# Mutations in a nanobody designed against a Pseudonocardia monooxygenase

Target, a Pseudonocardia monooxygenase (possibly a single domain): MTSTQKPQFGAATASSNMCGVTLMNNQIGYIVADILRGKEGVTVEEFPSMIRVDAKNVLIFDFDEITDIVGSEFDQTDFEEIMSTHYGRMVHFDDRTMLFANPEDAAEYIDFDLRPVD

Starting nanobody: QVQLVESGGGSVQAGGSLRLSCAASGSTSRIKTMAWFRQAPGKGREGVAVISRGTYYADAVKGRFTISQDNAKNTLYLQMNSLKPEDTAMYYCAALRPPLRGGRIPLAAVFDYWGQGTQVTVSS

Predicted complex (target, then binder):
Amino acid sequence: MTSTQKPQFGAATASSNMCGVTLMNNQIGYIVADILRGKEGVTVEEFPSMIRVDAKNVLIFDFDEITDIVGSEFDQTDFEEIMSTHYGRMVHFDDRTMLFANPEDAAEYIDFDLRPVD
Amino acid sequence: QVQLVESGGGSVQAGGSLRLSCAASGSTSRIKTMAWFRQAPGKGREGVAVISRGTYYADAVKGRFTISQDNAKNTLYLQMNSLKPEDTAMYYCAALRPPLRGGRIPLAAVFDYWGQGTQVTVSS
């Protein structure tokens, strides 16, 4: 029985206080990663095929901040094009995406009466 | 965008009361959640109270502090009663666009706008 080397989501995925994403290693992915690298509690690791971004408690993709630096509108569709995987609870808004390590933090934005838009 | 200005801080003796105000101006119609945070010397910024669809208080202040707002004046309040020396801190107003259930105080990192703070000092 040969074990295929699975990607390790690391000790951070075993910890209740970490969350993170894998970003594509293209120009926009590097710009977003550089913005996030400046935030408290965020670490960025660059690999040949991808960029890992890990954060303590919360990771926020502020689309207005990214737009200002990229020089053109960056929205949820653009975010979805560069993000391949994540761990944690993700919450989407028109002006940002937030990723939480603690599901109780994410639940503050979810209403029982709200349904996903198809 | 949105500007937040706190006022009402000062010095009081233990057991006293203060009322903090936070005036919001600018594009405030999208603000659905407001909160008070505080930071004591040598400590991190901690949540005190939040108001959105509901209210929630840190355990250390529950029963003594009341968060409220006057939407007509775009003003957030924090009524602080039975003050203790442990309440000594810089108090900050914060605002966040999405509404919350109000079952906990959000992490400081999610807040969109912050005031400059107002000092509260409680002497024994």

On the target, the site includes an acidic helical stretch (Glu104, Asp105, Ala107, Glu108, Tyr109), strand residues (Val58, Ile60, Arg96, Met98, Phe100) and loops that include Asn57, Phe93 to Asp95 and Phe112 to Asp118. The nanobody approaches mainly through CDR3. Numbering is sequential along each chain and follows no antibody scheme.

Nothing is measured in a laboratory: all structures and outcomes are computed. Each mutant is built on the incumbent, the best design so far, and compared with it.

1. With R104Y, the binder likely ranks far below the incumbent, here the starting design. Binder Arg104, in CDR3, forms salt bridges with target Glu104 and Asp105, packs against both and Glu108, and hydrogen-bonds to Glu108 through its backbone. The mutant cannot be placed reliably on the target. Tyrosine is uncharged, so the loss of charge pairing with the acidic helix is a plausible cause.

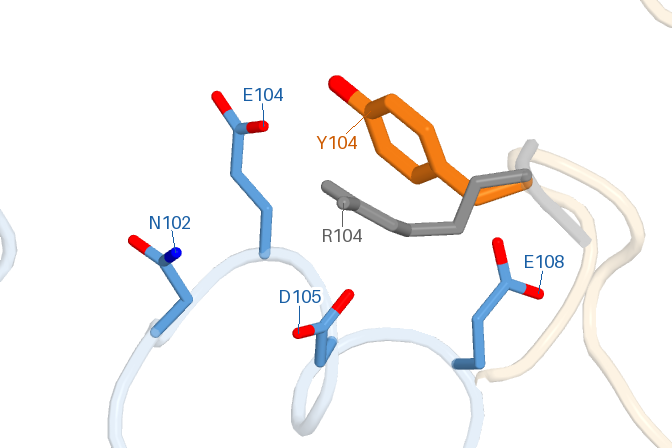
R104Y near target Glu104, Asp105 and Glu108, with the old side chain gray, the new one orange and target residues blue. In every panel, a dashed line is a polar contact in that particular model; only those that persist from model to model count as bonds in the text.

2. With V110P, the binder's predicted hold on the target loosens greatly. Binder Val110, in CDR3, rests on a hydrophobic patch formed by target Ile60, Met98 and Phe100. The mutant has no dependable bound model. Proline is also nonpolar, but its ring restricts the backbone and may spoil the fit.

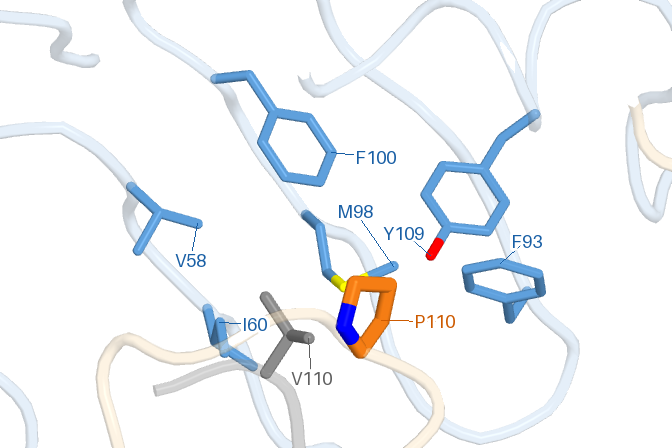
V110P near target Ile60, Met98 and Phe100.

3. Against the target, the R104F mutant is predicted to perform far worse than the incumbent. Its binding position is again uncertain. Phenylalanine cannot replace the salt bridges to target Glu104 and Asp105, and the similar result with tyrosine suggests that an aromatic ring is a poor substitute with or without a hydroxyl.

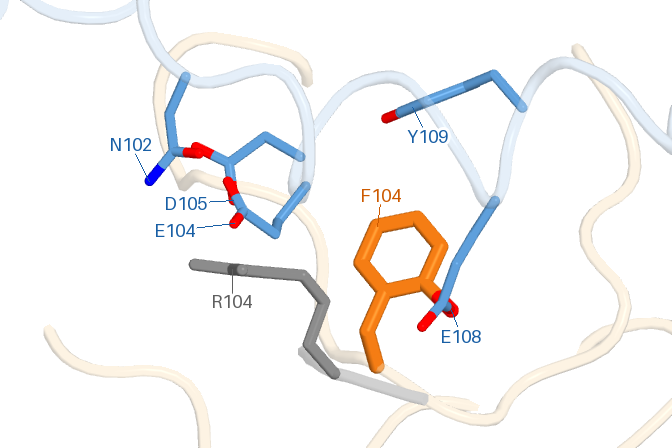
R104F near target Glu104, Asp105 and Glu108.

4. As far as predicted binding goes, R101N is neutral. Binder Arg101, in CDR3, packs against target Glu108 and hydrogen-bonds to it through the backbone. Asn101 preserves these contacts, adds a hydrogen bond to the backbone of target Ala107 and touches target Phe112. The position appears to work through its main chain, with little need for charge. The mutation is not retained.

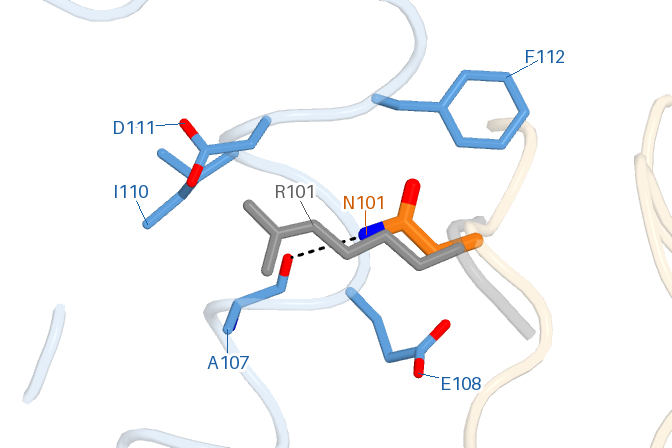
R101N near target Ala107, Glu108 and Phe112.

5. If the binder acquires L96F, the complex is expected to be less stable. Binder Leu96, near the start of CDR3, packs against target Tyr109, and phenylalanine does the same. The larger ring gains no new partner and may fit less well, although the contacts alone do not explain the decline.

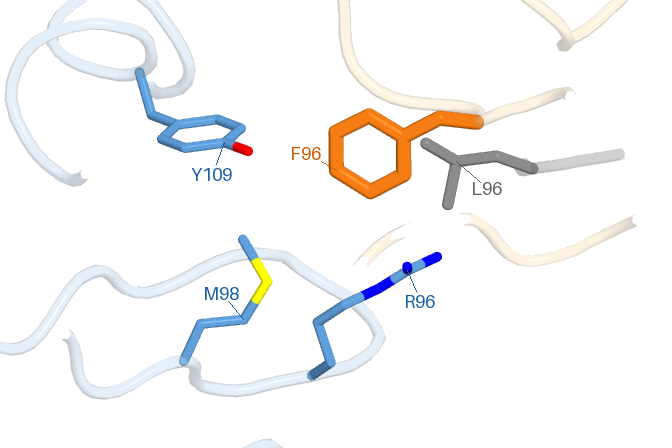
L96F near target Arg96, Met98 and Tyr109.

6. With R104H, the binder likely ranks far below the incumbent. No reliable arrangement of the complex emerges. Histidine is shorter than arginine and mostly uncharged at neutral pH, so it probably cannot sustain the pairing with target Glu104 and Asp105.

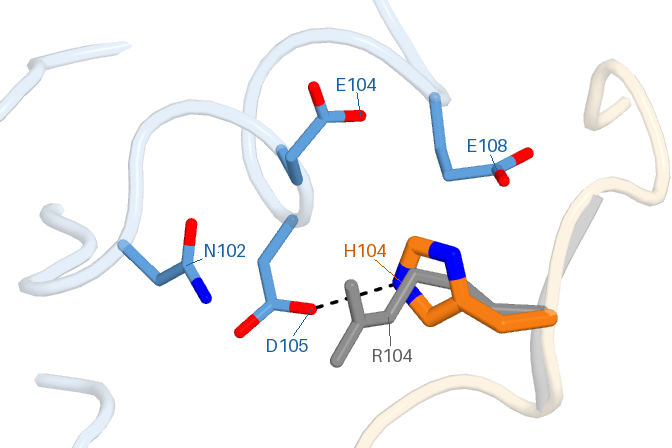
R104H near target Glu104, Asp105 and Glu108.

7. With V110Y, the modelled hold on the target weakens sharply. The mutant's placement is too uncertain for its contacts to be read. Tyrosine may be too bulky for the space valine occupies against target Ile60, Met98 and Phe100. Together with the proline result, this suggests that the position is sensitive to shape.

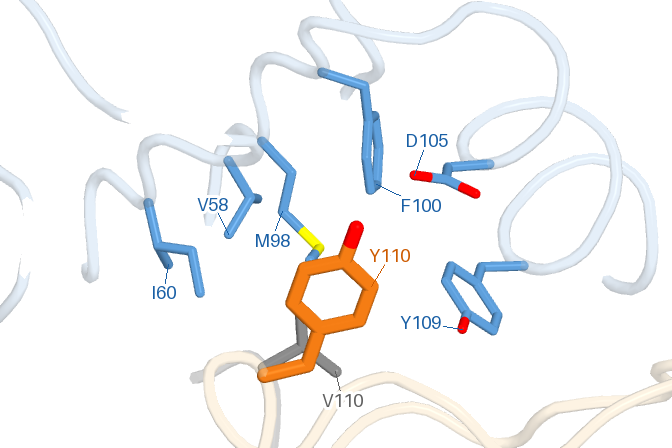
V110Y near target Ile60, Met98 and Phe100.

8. The L107Q mutant is predicted to perform on par with the incumbent. Binder Leu107, in CDR3, packs against target Asn57, Val58, Phe100 and Asp105. Glutamine keeps only the Asn57 contact, while binder Val110 now reaches target Val58. That shift may compensate, or the leucine's packing may contribute little. The incumbent is unchanged.

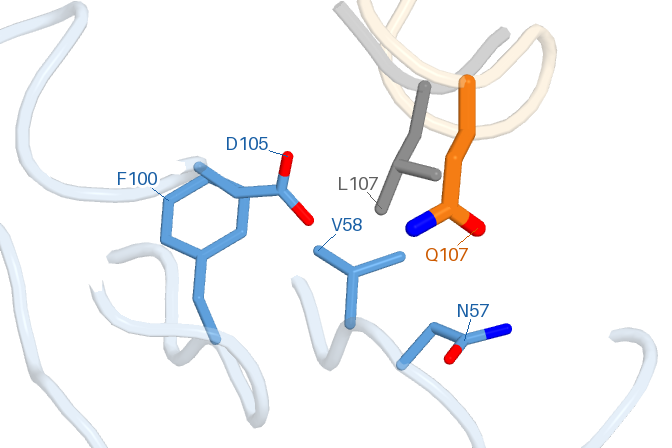
L107Q near target Asn57, Val58, Phe100 and Asp105.

9. For predicted binding, R97K is beneficial. Binder Arg97, in CDR3, forms a salt bridge with target Asp95 but also lies close to the like charge of target Arg96. In this model, Lys97 loses the salt bridge and remains near Arg96, so the contacts do not account for the gain. R97K is carried forward in the new incumbent.

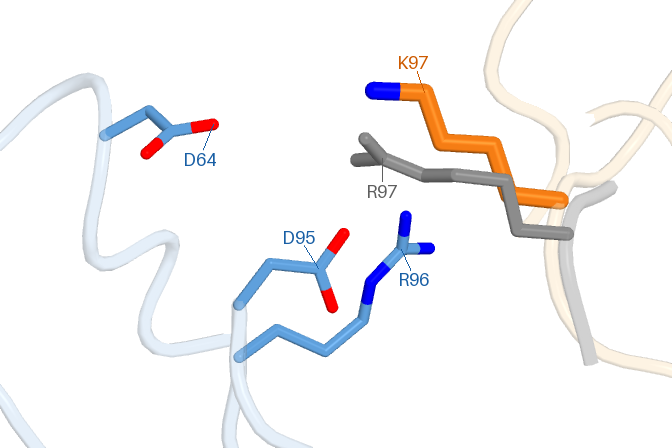
R97K near target Asp95 and Arg96.

10. If the binder acquires R104P, the complex is expected to be much less stable. In the new incumbent, binder Arg104 retains its salt bridge with target Asp105, its packing on the helix and its backbone hydrogen bond to target Glu108. The proline mutant finds no well-defined position on the target. Like the earlier replacements it lacks the positive charge, and it also has no backbone NH to donate.

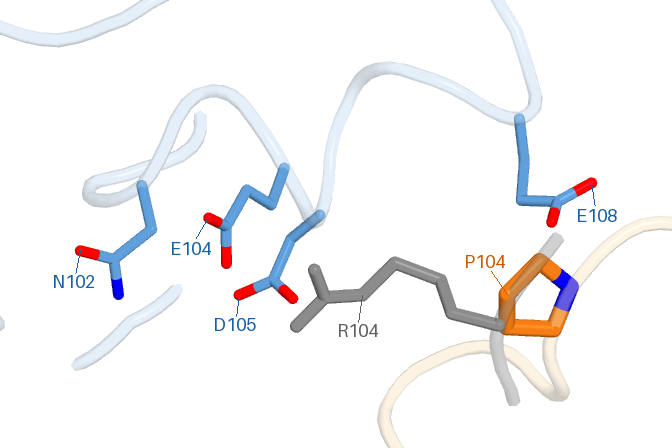
R104P near target Glu104, Asp105 and Glu108.

11. With R104H, now on the Lys97 background, the binder likely ranks far below the incumbent. This time the contacts can be read. His104 packs against target Glu108 and hydrogen-bonds to it through both backbone and side chain, and binder Pro98 gains contact with target Arg96. However, the salt bridge to target Asp105 disappears, along with the packing on Glu104 and Asp105. Hydrogen bonding to Glu108 apparently cannot replace arginine's charge and reach.

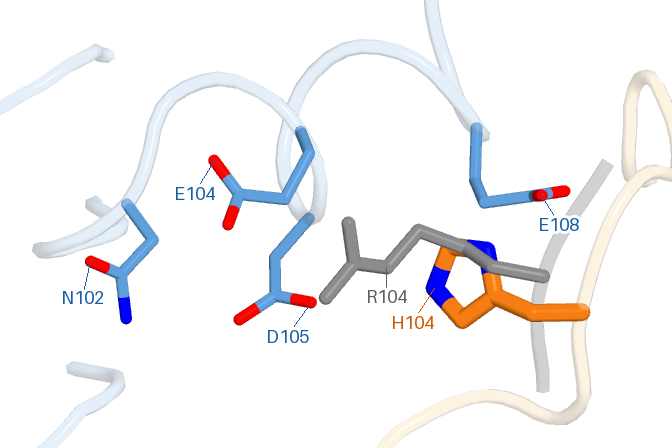
R104H on the Lys97 background, near target Glu104, Asp105 and Glu108.

12. With L96E, the predicted hold on the target loosens markedly. In this incumbent, binder Leu96 only grazes target Arg96 and Tyr109. Glutamate packs against Tyr109 and hydrogen-bonds to it, so the penalty does not come from lost contact there. It may reflect the cost of partly burying a negative charge against a largely acidic target.

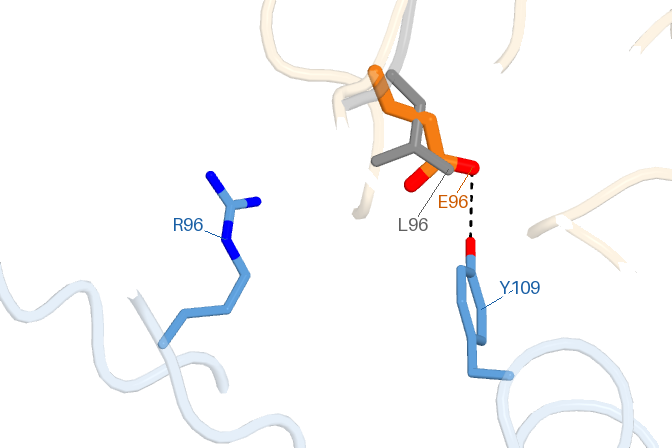
L96E near target Arg96 and Tyr109.

13. Against the target, the G102K mutant is predicted to perform worse than the incumbent. Binder Gly102, in CDR3, hydrogen-bonds to target Glu108 through its backbone. Lysine keeps this bond and packs against Glu108, but forms no salt bridge. Meanwhile binder Gly103 loses its backbone bond to Glu108, and binder Arg104 stops packing on target Asp105. Glycine probably allows a loop shape that serves its neighbours.

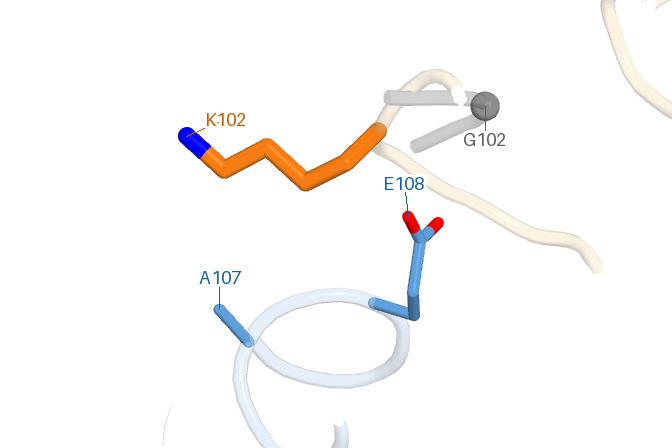
G102K near target Ala107 and Glu108.

14. In terms of computed binding, T33S is beneficial. Binder position 33, in CDR1, makes no persistent target contact as either threonine or serine. The only contact change is that binder Leu100 no longer packs against target Glu108, which does not explain the improvement. Removing a methyl group may indirectly alter how the loops settle. T33S joins R97K in the incumbent.

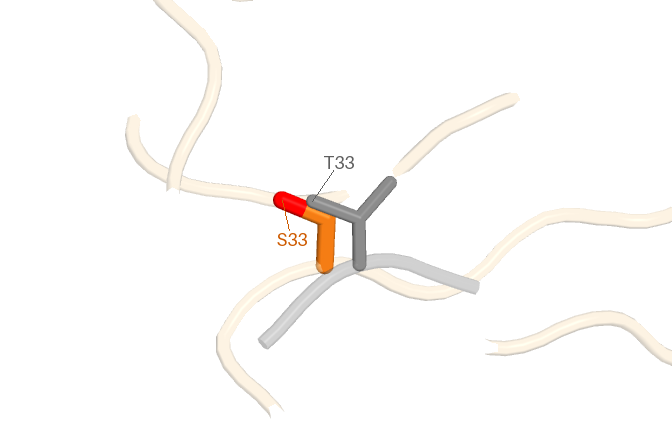
T33S, with no target residue close enough to be drawn.

15. If the binder acquires L96Q, the complex is expected to be less stable. Glutamine keeps leucine's packing on target Tyr109 and adds a hydrogen bond to it. Binder Leu100 also regains target Glu108, and binder Lys97 is no longer close to target Arg96. These apparently helpful changes leave the decline unexplained. With aromatic, acidic and neutral polar replacements all ranking lower, the position seems to prefer leucine's aliphatic shape.

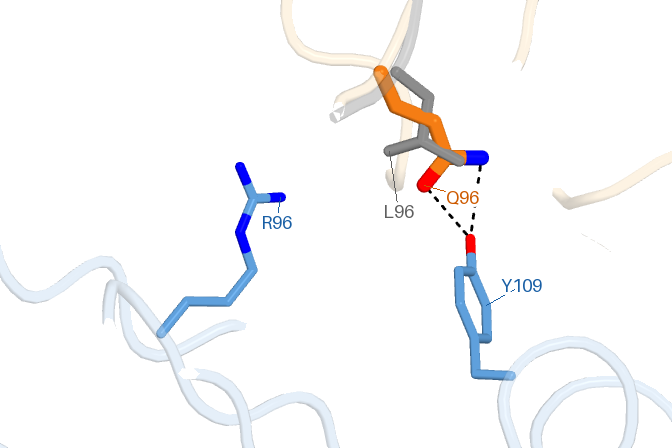
L96Q near target Arg96 and Tyr109.

16. With P98Y, the binder likely ranks above the incumbent. Binder Pro98, in CDR3, packs against target Phe93 and Tyr109. Tyrosine gives up Tyr109 but keeps Phe93, extends to target Arg96, Leu114, Arg115 and Pro116, and hydrogen-bonds to target Asp95. The gain plausibly comes from a large ring covering loop surface that proline cannot reach, with a polar partner alongside. P98Y is carried forward.

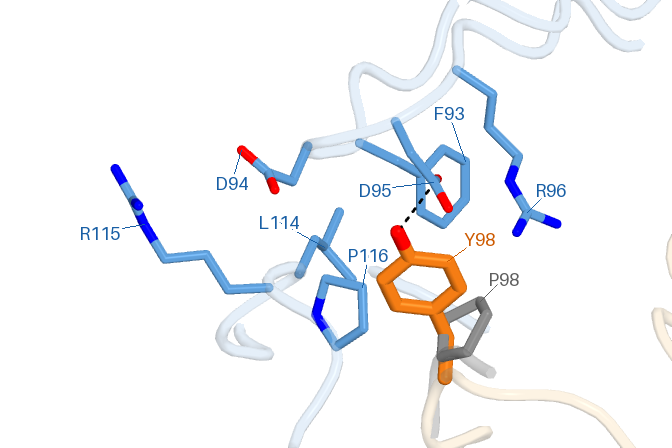
P98Y near target Phe93, Asp95, Arg96, Leu114, Arg115 and Pro116.

17. With L100N, the predicted hold on the target is essentially unchanged. Binder Leu100, in CDR3, packs against target Tyr109. Asparagine keeps that contact and adds a hydrogen bond to target Glu108. Elsewhere, binder Tyr98 gains a hydrogen bond to the backbone of target Asp95, and binder Leu107 gains packing on target Phe100. The new contacts may merely offset leucine's greater hydrophobicity, and the mutation is not retained.

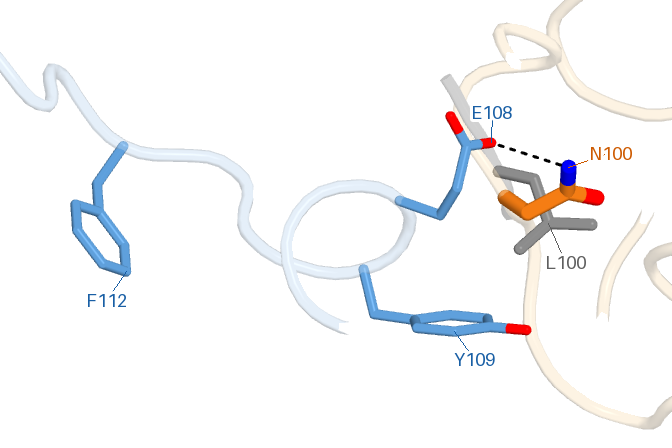
L100N near target Glu108, Tyr109 and Phe112.

The best design overall carries T33S, R97K and P98Y. It is predicted to bind far better than the starting design, and its interface is modelled with confidence. In this model, binder Lys97 does form a salt bridge with target Asp95.

Final nanobody: QVQLVESGGGSVQAGGSLRLSCAASGSTSRIKSMAWFRQAPGKGREGVAVISRGTYYADAVKGRFTISQDNAKNTLYLQMNSLKPEDTAMYYCAALKYPLRGGRIPLAAVFDYWGQGTQVTVSS

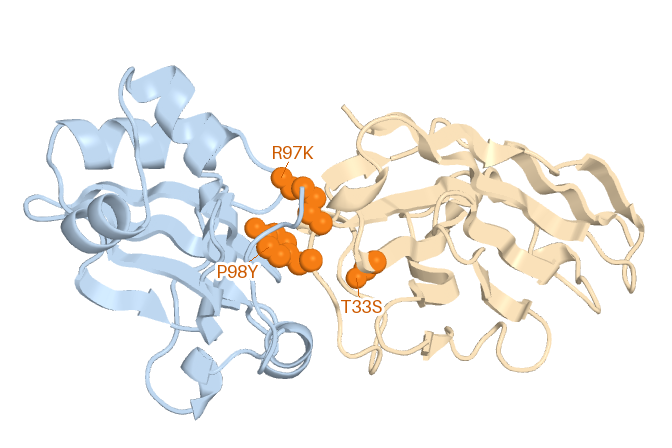
The final complex, with the target pale blue, the binder pale orange and the side chains that differ from the start as orange spheres.

For this target, the predictions favor a CDR3 that combines charge pairing with closely fitted packing. Binder Arg104 supplies a long, positive side chain to target Glu104 and Asp105, while the backbone of binder residues 101 to 104 engages target Glu108, with glycine preferred to lysine at 102. Compact Val110 of the binder suits target Met98 and Phe100, and binder Leu96 is preferred beside target Tyr109. Tyrosine at binder position 98 covers the surface between target Phe93 and Pro116. Lysine at binder position 97 and serine at 33 are also favored, for reasons the contacts leave open.

Binder positions 100 and 101 each tolerate asparagine, and 107 tolerates glutamine, without predicted gain. The predictions disfavor aromatic residues or proline at binder position 104, proline or tyrosine at 110, and phenylalanine, glutamine or especially glutamate at 96.